Biochemist: The target is a bacterial DUF4160 domain-containing protein: MTRLHHNRNWKIEVFGREHGIPHFHLRWPDGRASIAIETLEVIIGNPPTIIIAEAREWAEINRERLWSAWHELNRR

The starting nanobody, numbered sequentially along its chain, is: QVQLQESGGGLVQAGGSLRLSCAASGSTFSFNMMGWYRQAPGKQRELVAHSYLKGYAYYADSVKGRFTISRDNAKNTVYLQMNSLKPEDTAVYYCNAALYSPNFEETEYWGQGTQVTVSS

Structural biologist: All structures and outcomes here are predicted by computer, and no binding has been measured.

Biochemist: What does Y56T+Y100D do to the nanobody?

Structural biologist: It comes out far behind in the prediction, with no reliable pose. In the parent sequence, Y56 in CDR2 rests on the target's helical W67, and Y100 in CDR3 covers the target loop G20, I21 and P22. Small polar side chains probably cover these surfaces poorly, though either mutation could be responsible.

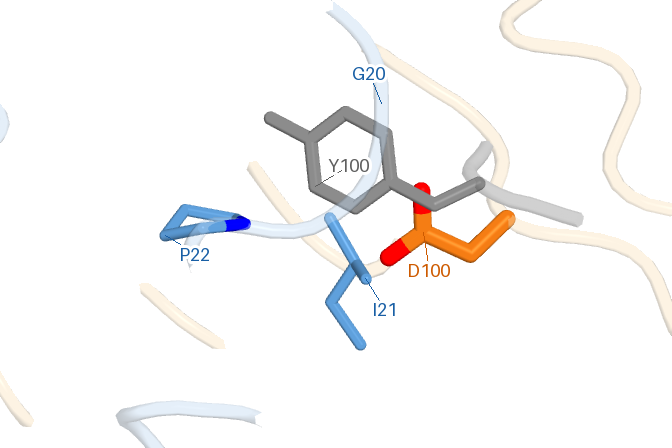
Y100D overlaid on the parent pose near target G20, I21 and P22, with the old side chain gray, the new orange and the target blue. Here and below, any dashes link polar atoms that lie close in one sampled model; the discussion ignores those that don't recur across predictions.

Biochemist: And Y52I+E106R+E108G?

Structural biologist: The predicted effect is strongly negative. Binder Y52 lies against target P22, W67 and H71 and hydrogen-bonds to H71, which isoleucine's side chain cannot do. Binder E106 and E108 both form salt bridges with target R76, so this candidate also removes that pairing and may bring like charges together.

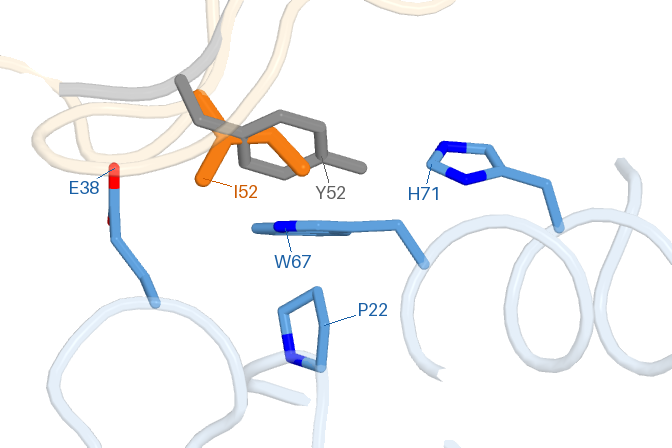
Y52I overlaid near target P22, W67 and H71.

Biochemist: What about Y100E+F104L+E105N, all in CDR3?

Structural biologist: That is expected to hurt badly. Binder F104 nestles against target H23, I43 and I44, its backbone bonded to G20, while binder E105 only grazes G20. Losing the rings at 100 and 104 plausibly weakens the packing on these target loops.

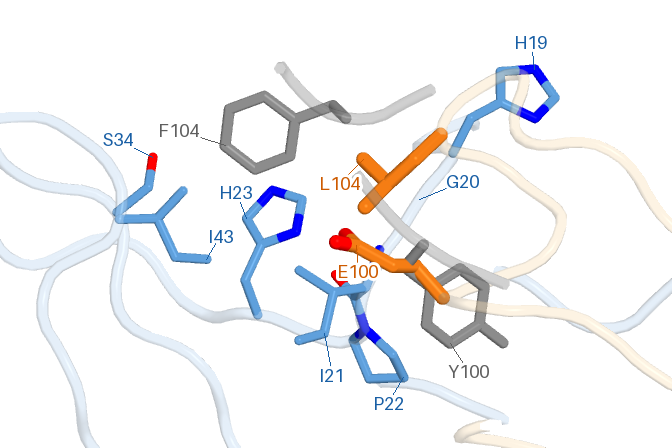
F104L and Y100E overlaid near target G20, I21, P22, H23 and I43.

Biochemist: How does G55T+Y56P+F104I fare?

Structural biologist: It falls far behind in the prediction. Binder G55 only brushes target E38, but replacing glycine and putting proline next door could distort CDR2. The rings facing target W67 and I43 also go, so the cause is ambiguous.

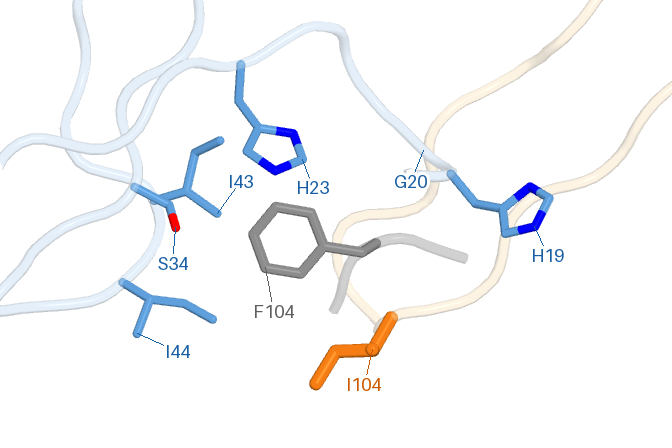
F104I overlaid near target H23, I43 and I44.

Biochemist: What happens with K54L+Y56D+E105D?

Structural biologist: This comes out ahead in the prediction and becomes the parent sequence. Binder D56 still touches target W67, now hydrogen-bonds to it, and adds a salt bridge to target R63. It also makes a backbone hydrogen bond with target E38, despite their like charges. Binder L54 keeps lysine's packing and backbone bond with E38, and D105 remains peripheral.

Elsewhere, binder G55 gains a backbone bond to E38, Y58 reaches W67, and binder K64 pairs with target E64. A carboxylate suits the arginine and tryptophan NH nearby, making D56 a plausible contributor, but no candidate isolates it.

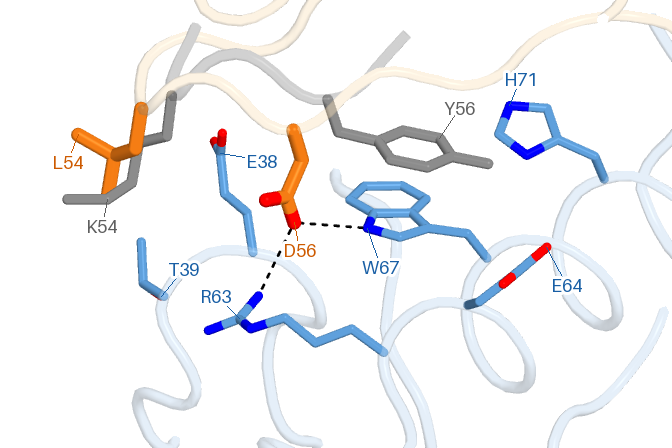
Y56D and K54L near target E38, R63 and W67.

Biochemist: What does L54F+G55I do from there?

Structural biologist: It is expected to hurt greatly, and no dependable pose emerges. Both binder positions hold target E38 through backbone hydrogen bonds. Extra bulk, particularly a branched residue replacing glycine, may disturb the loop shape those bonds need.

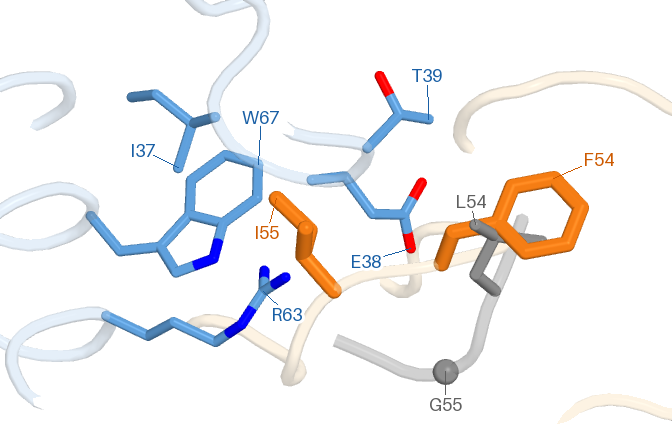
L54F and G55I overlaid near target E38 and T39.

Biochemist: And Y52N+Y58L+E108Q?

Structural biologist: The prediction puts it far behind. Binder Y52 and Y58 both lie against target W67 and H71, and smaller replacements probably cannot cover those rings as well. Neutral glutamine also gives up binder E108's salt bridge to target R76.

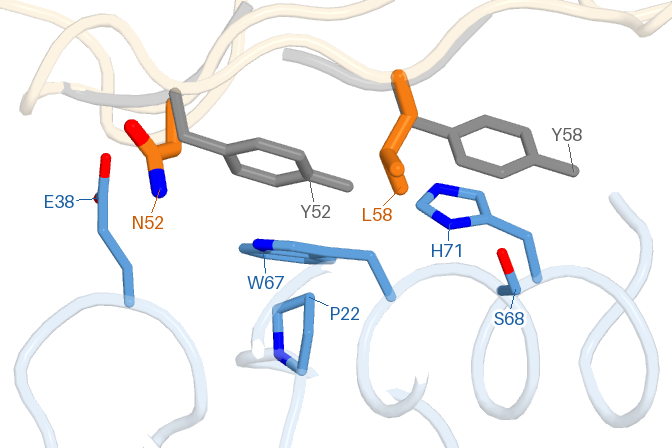
Y52N and Y58L overlaid near target W67 and H71.

Biochemist: How about D56E+P102L+E106Q?

Structural biologist: The predicted effect is heavily negative. Glutamate keeps binder D56's charge, but its extra length may misalign the bonds to target R63 and W67. Meanwhile, binder P102, which scarcely meets target I43, may help shape CDR3, and Q106 lacks the charge that paired with target R76.

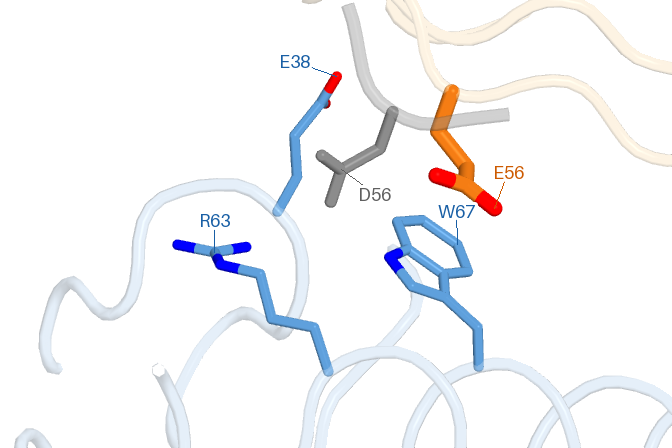
D56E near target E38, R63 and W67.

Biochemist: What comes of G55S+D56G+Y58R?

Structural biologist: It lands far behind in the prediction. Glycine removes the binder carboxylate that engages target R63 and W67, arginine replaces the ring against W67 and H71, and serine may alter the backbone beside E38. Much of CDR2's grip is probably lost together.

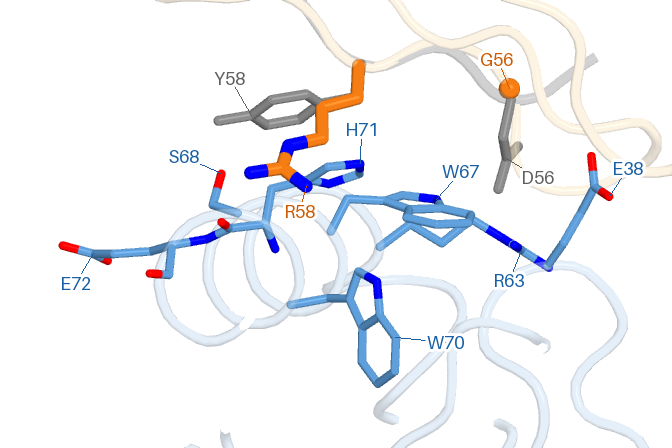
D56G and Y58R overlaid near target R63, W67 and H71.

Biochemist: And L54Y+Y58K?

Structural biologist: Expect that to hurt considerably. Tyrosine may be too bulky where binder L54 meets target E38, and flexible, charged lysine seems a poor substitute for Y58's flat face against target W67 and H71.

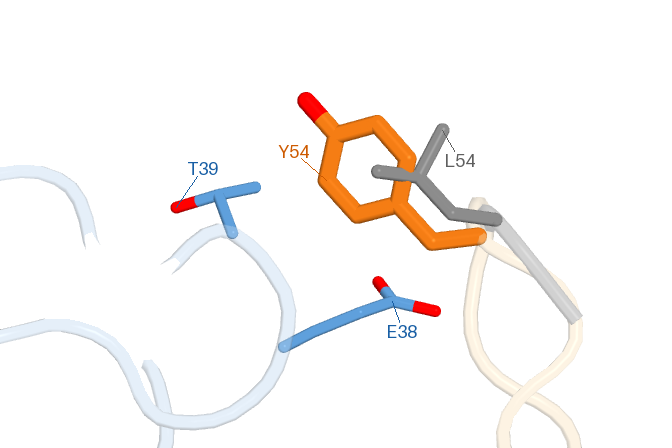
L54Y overlaid near target E38 and T39.

Biochemist: What about Y52F+D56N?

Structural biologist: The predicted effect is sharply negative, although both shapes hardly change. Phenylalanine lacks the hydroxyl available to bond with target H71, and asparagine lacks the charge for target R63. This suggests that polar chemistry matters at one or both binder positions.

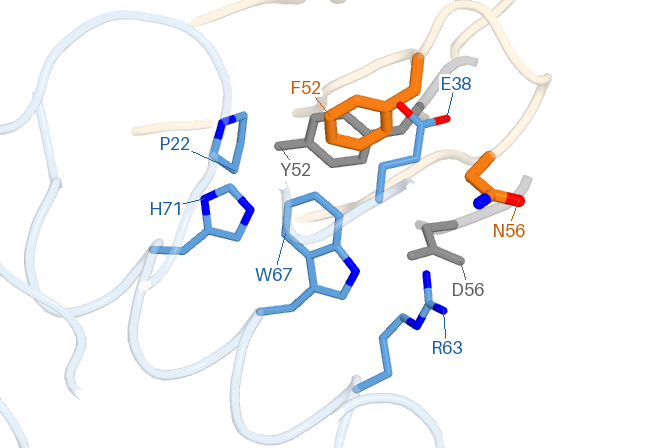
Y52F and D56N near target R63, W67 and H71.

Biochemist: How does L54W+Y100E+E106D do?

Structural biologist: It comes out far behind in the prediction. Tryptophan may crowd target E38, glutamate puts charge on the largely nonpolar patch binder Y100 covered, and aspartate shortens the reach toward target G20 and R76. Every aromatic tried at 54 has fared poorly, though always alongside other mutations.

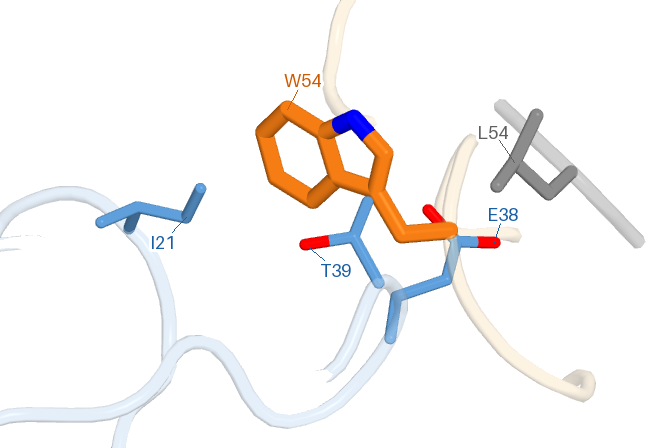
L54W overlaid near target E38 and T39.

Biochemist: And S30I+F104Y+E106V?

Structural biologist: The predicted effect is positive, so this is the new parent sequence. Binder Y104 keeps packing on target I21 and I43, leaves H23 and I44, and gains a hydrogen bond to E41 and a backbone bond to I21. Binder V106 trades glutamate's bonds to target G20 and R76 for packing on G20 and I21, so that salt bridge is dispensable here.

I30 in CDR1 makes no lasting contact. Binder Y52 loses target P22 and G55 loses its bond to E38, while D56 no longer sits so near E38's negative charge. A better CDR3 fit may explain the gain, but the mutations share the credit.

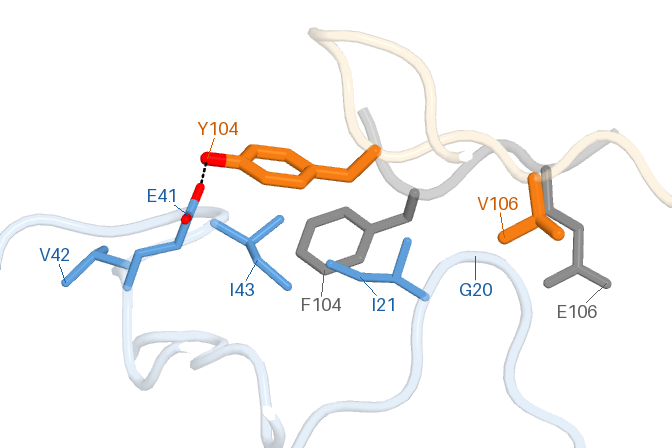
F104Y and E106V near target G20, I21, E41 and I43, with the old binder overlaid on the new pose.

Biochemist: What does Y58F+Y100M do?

Structural biologist: It is expected to hurt severely, leaving no trustworthy pose. Phenylalanine keeps binder Y58's ring for target W67 and H71, and methionine could still touch target I21, so the contacts don't readily explain this. Hydrophobicity alone seems insufficient at one or both positions.

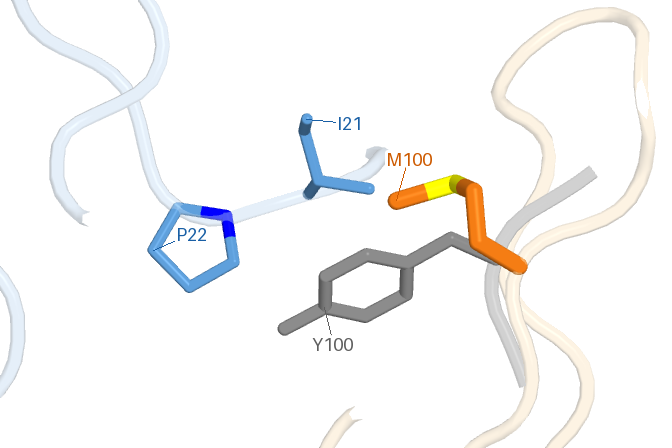
Y100M overlaid near target I21 and P22.

Biochemist: And L54N+Y104F?

Structural biologist: The prediction leaves it far behind. Asparagine is shorter and more polar than the binder leucine against target E38, and phenylalanine cannot make Y104's side-chain bond to target E41. Earlier parent sequences carried F104, so any cost of restoring it probably depends on its surroundings.

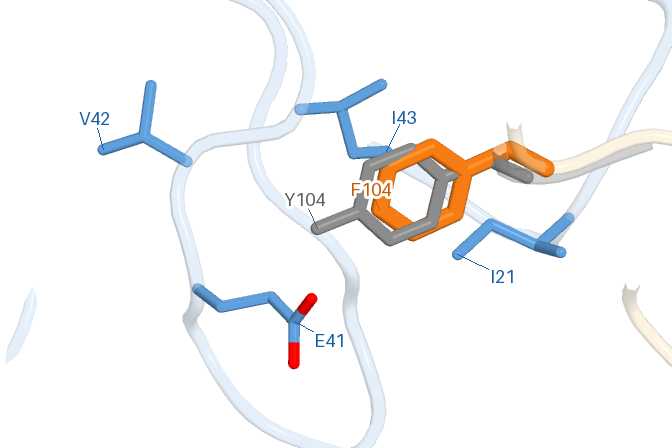
Y104F overlaid near target I21, E41 and I43.

Biochemist: What about Y52E+Y58L+Y104F?

Structural biologist: Its predicted effect is strongly negative. The binder loses both rings facing target W67 and H71, and brings a negative charge near target E38. That could suffice, so it says little about the hydroxyl at 104.

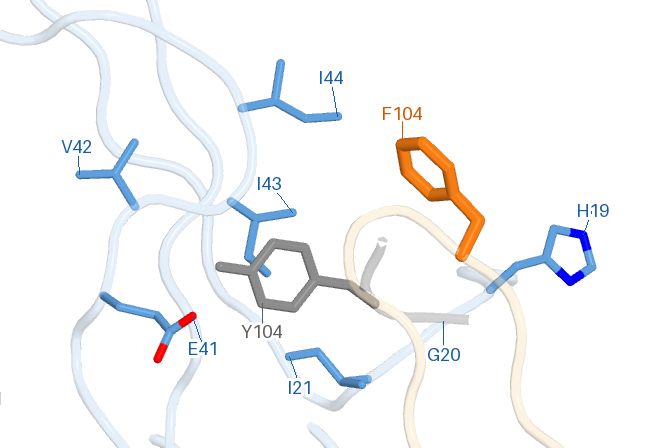
Y104F overlaid near target I21, E41, V42 and I43.

Biochemist: How does Y52R+L53A fare?

Structural biologist: It trails far behind in the prediction. Arginine might pair with target E38, but probably cannot reproduce binder Y52's fit against W67 and bond to H71. Binder L53 holds E38 through its backbone, which alanine retains, so any harm there is likely indirect.

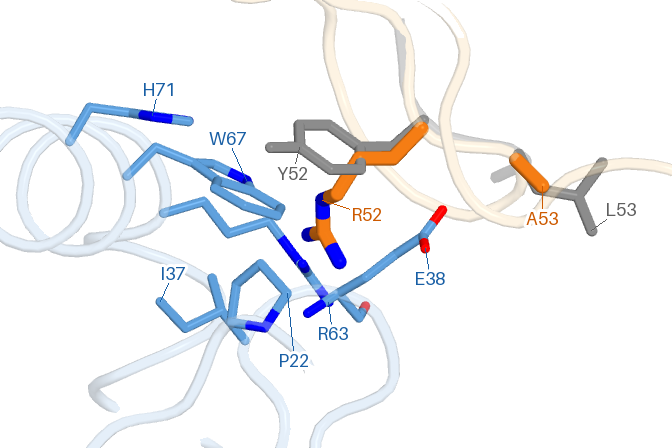
Y52R and L53A overlaid near target E38, W67 and H71.

Biochemist: And A57I+L99R?

Structural biologist: This is expected to help, and it becomes the parent sequence. Neither binder position, 57 in CDR2 or 99 in CDR3, steadily touches the target before or after. Neighbouring Y58 gains packing on target S68, perhaps through a shift in the loop, but direct contacts don't explain the gain.

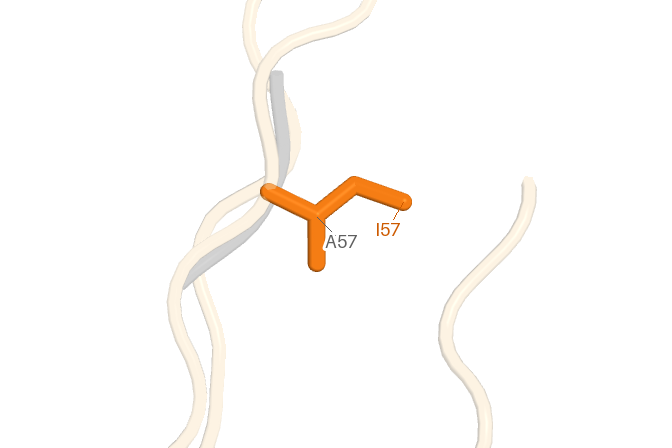
A57I, with no target residue close enough to draw.

Biochemist: What does N32S+Y52A+Y100G do?

Structural biologist: It comes out far behind in the prediction. Binder N32 in CDR1 only skims target E38, so the likelier cause is stripping away the tyrosines that meet target W67, H71 and I21.

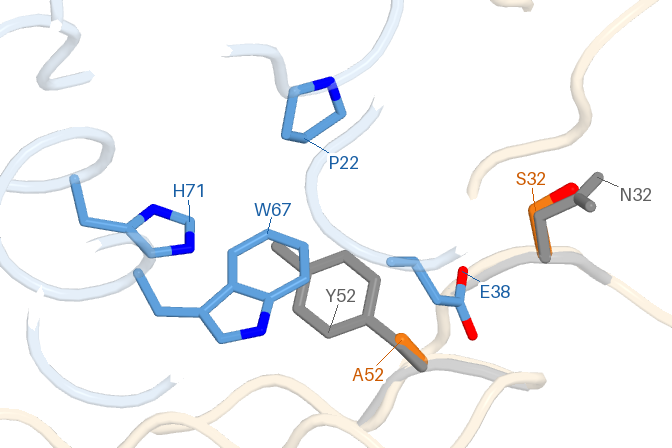
Y52A and N32S overlaid near target E38, W67 and H71.

Biochemist: Which sequence is best overall?

Structural biologist: The one carrying S30I+K54L+Y56D+A57I+L99R+F104Y+E105D+E106V, which has a confidently modelled interface and is far ahead of the start in the prediction: QVQLQESGGGLVQAGGSLRLSCAASGSTFIFNMMGWYRQAPGKQRELVAHSYLLGDIYYADSVKGRFTISRDNAKNTVYLQMNSLKPEDTAVYYCNAARYSPNYDVTEYWGQGTQVTVSS

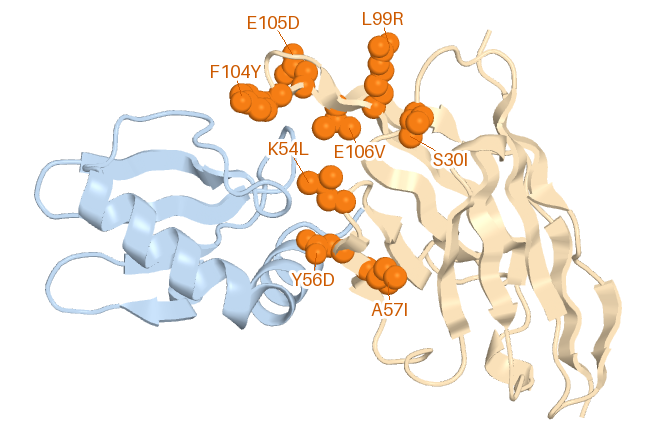
The final complex, with the target pale blue, the binder pale orange and the mutated side chains as orange spheres.

Biochemist: So what does this target want from a binder?

Structural biologist: Against the target's helical W67, S68 and H71, the predictions favor tyrosines at binder 52 and 58, with Y52 hydrogen-bonding to H71 and binder L47 and H50 packing alongside. They favor a short acidic side chain at 56 for target R63 and W67, and leucines at 53 and 54, followed by glycine, with the leucines' backbone holding target E38.

In CDR3, they favor Y100, Y104 and a small nonpolar V106 around target I21, with Y104 also reaching I43, and an acidic 108 for target R76. Y104's bond to target E41 is absent from the final model, so it may be optional.

The predictions argue against replacing those tyrosines, putting aromatics at 54, enlarging G55, or lengthening or neutralizing D56. Since every candidate combines mutations, each individual preference remains an inference.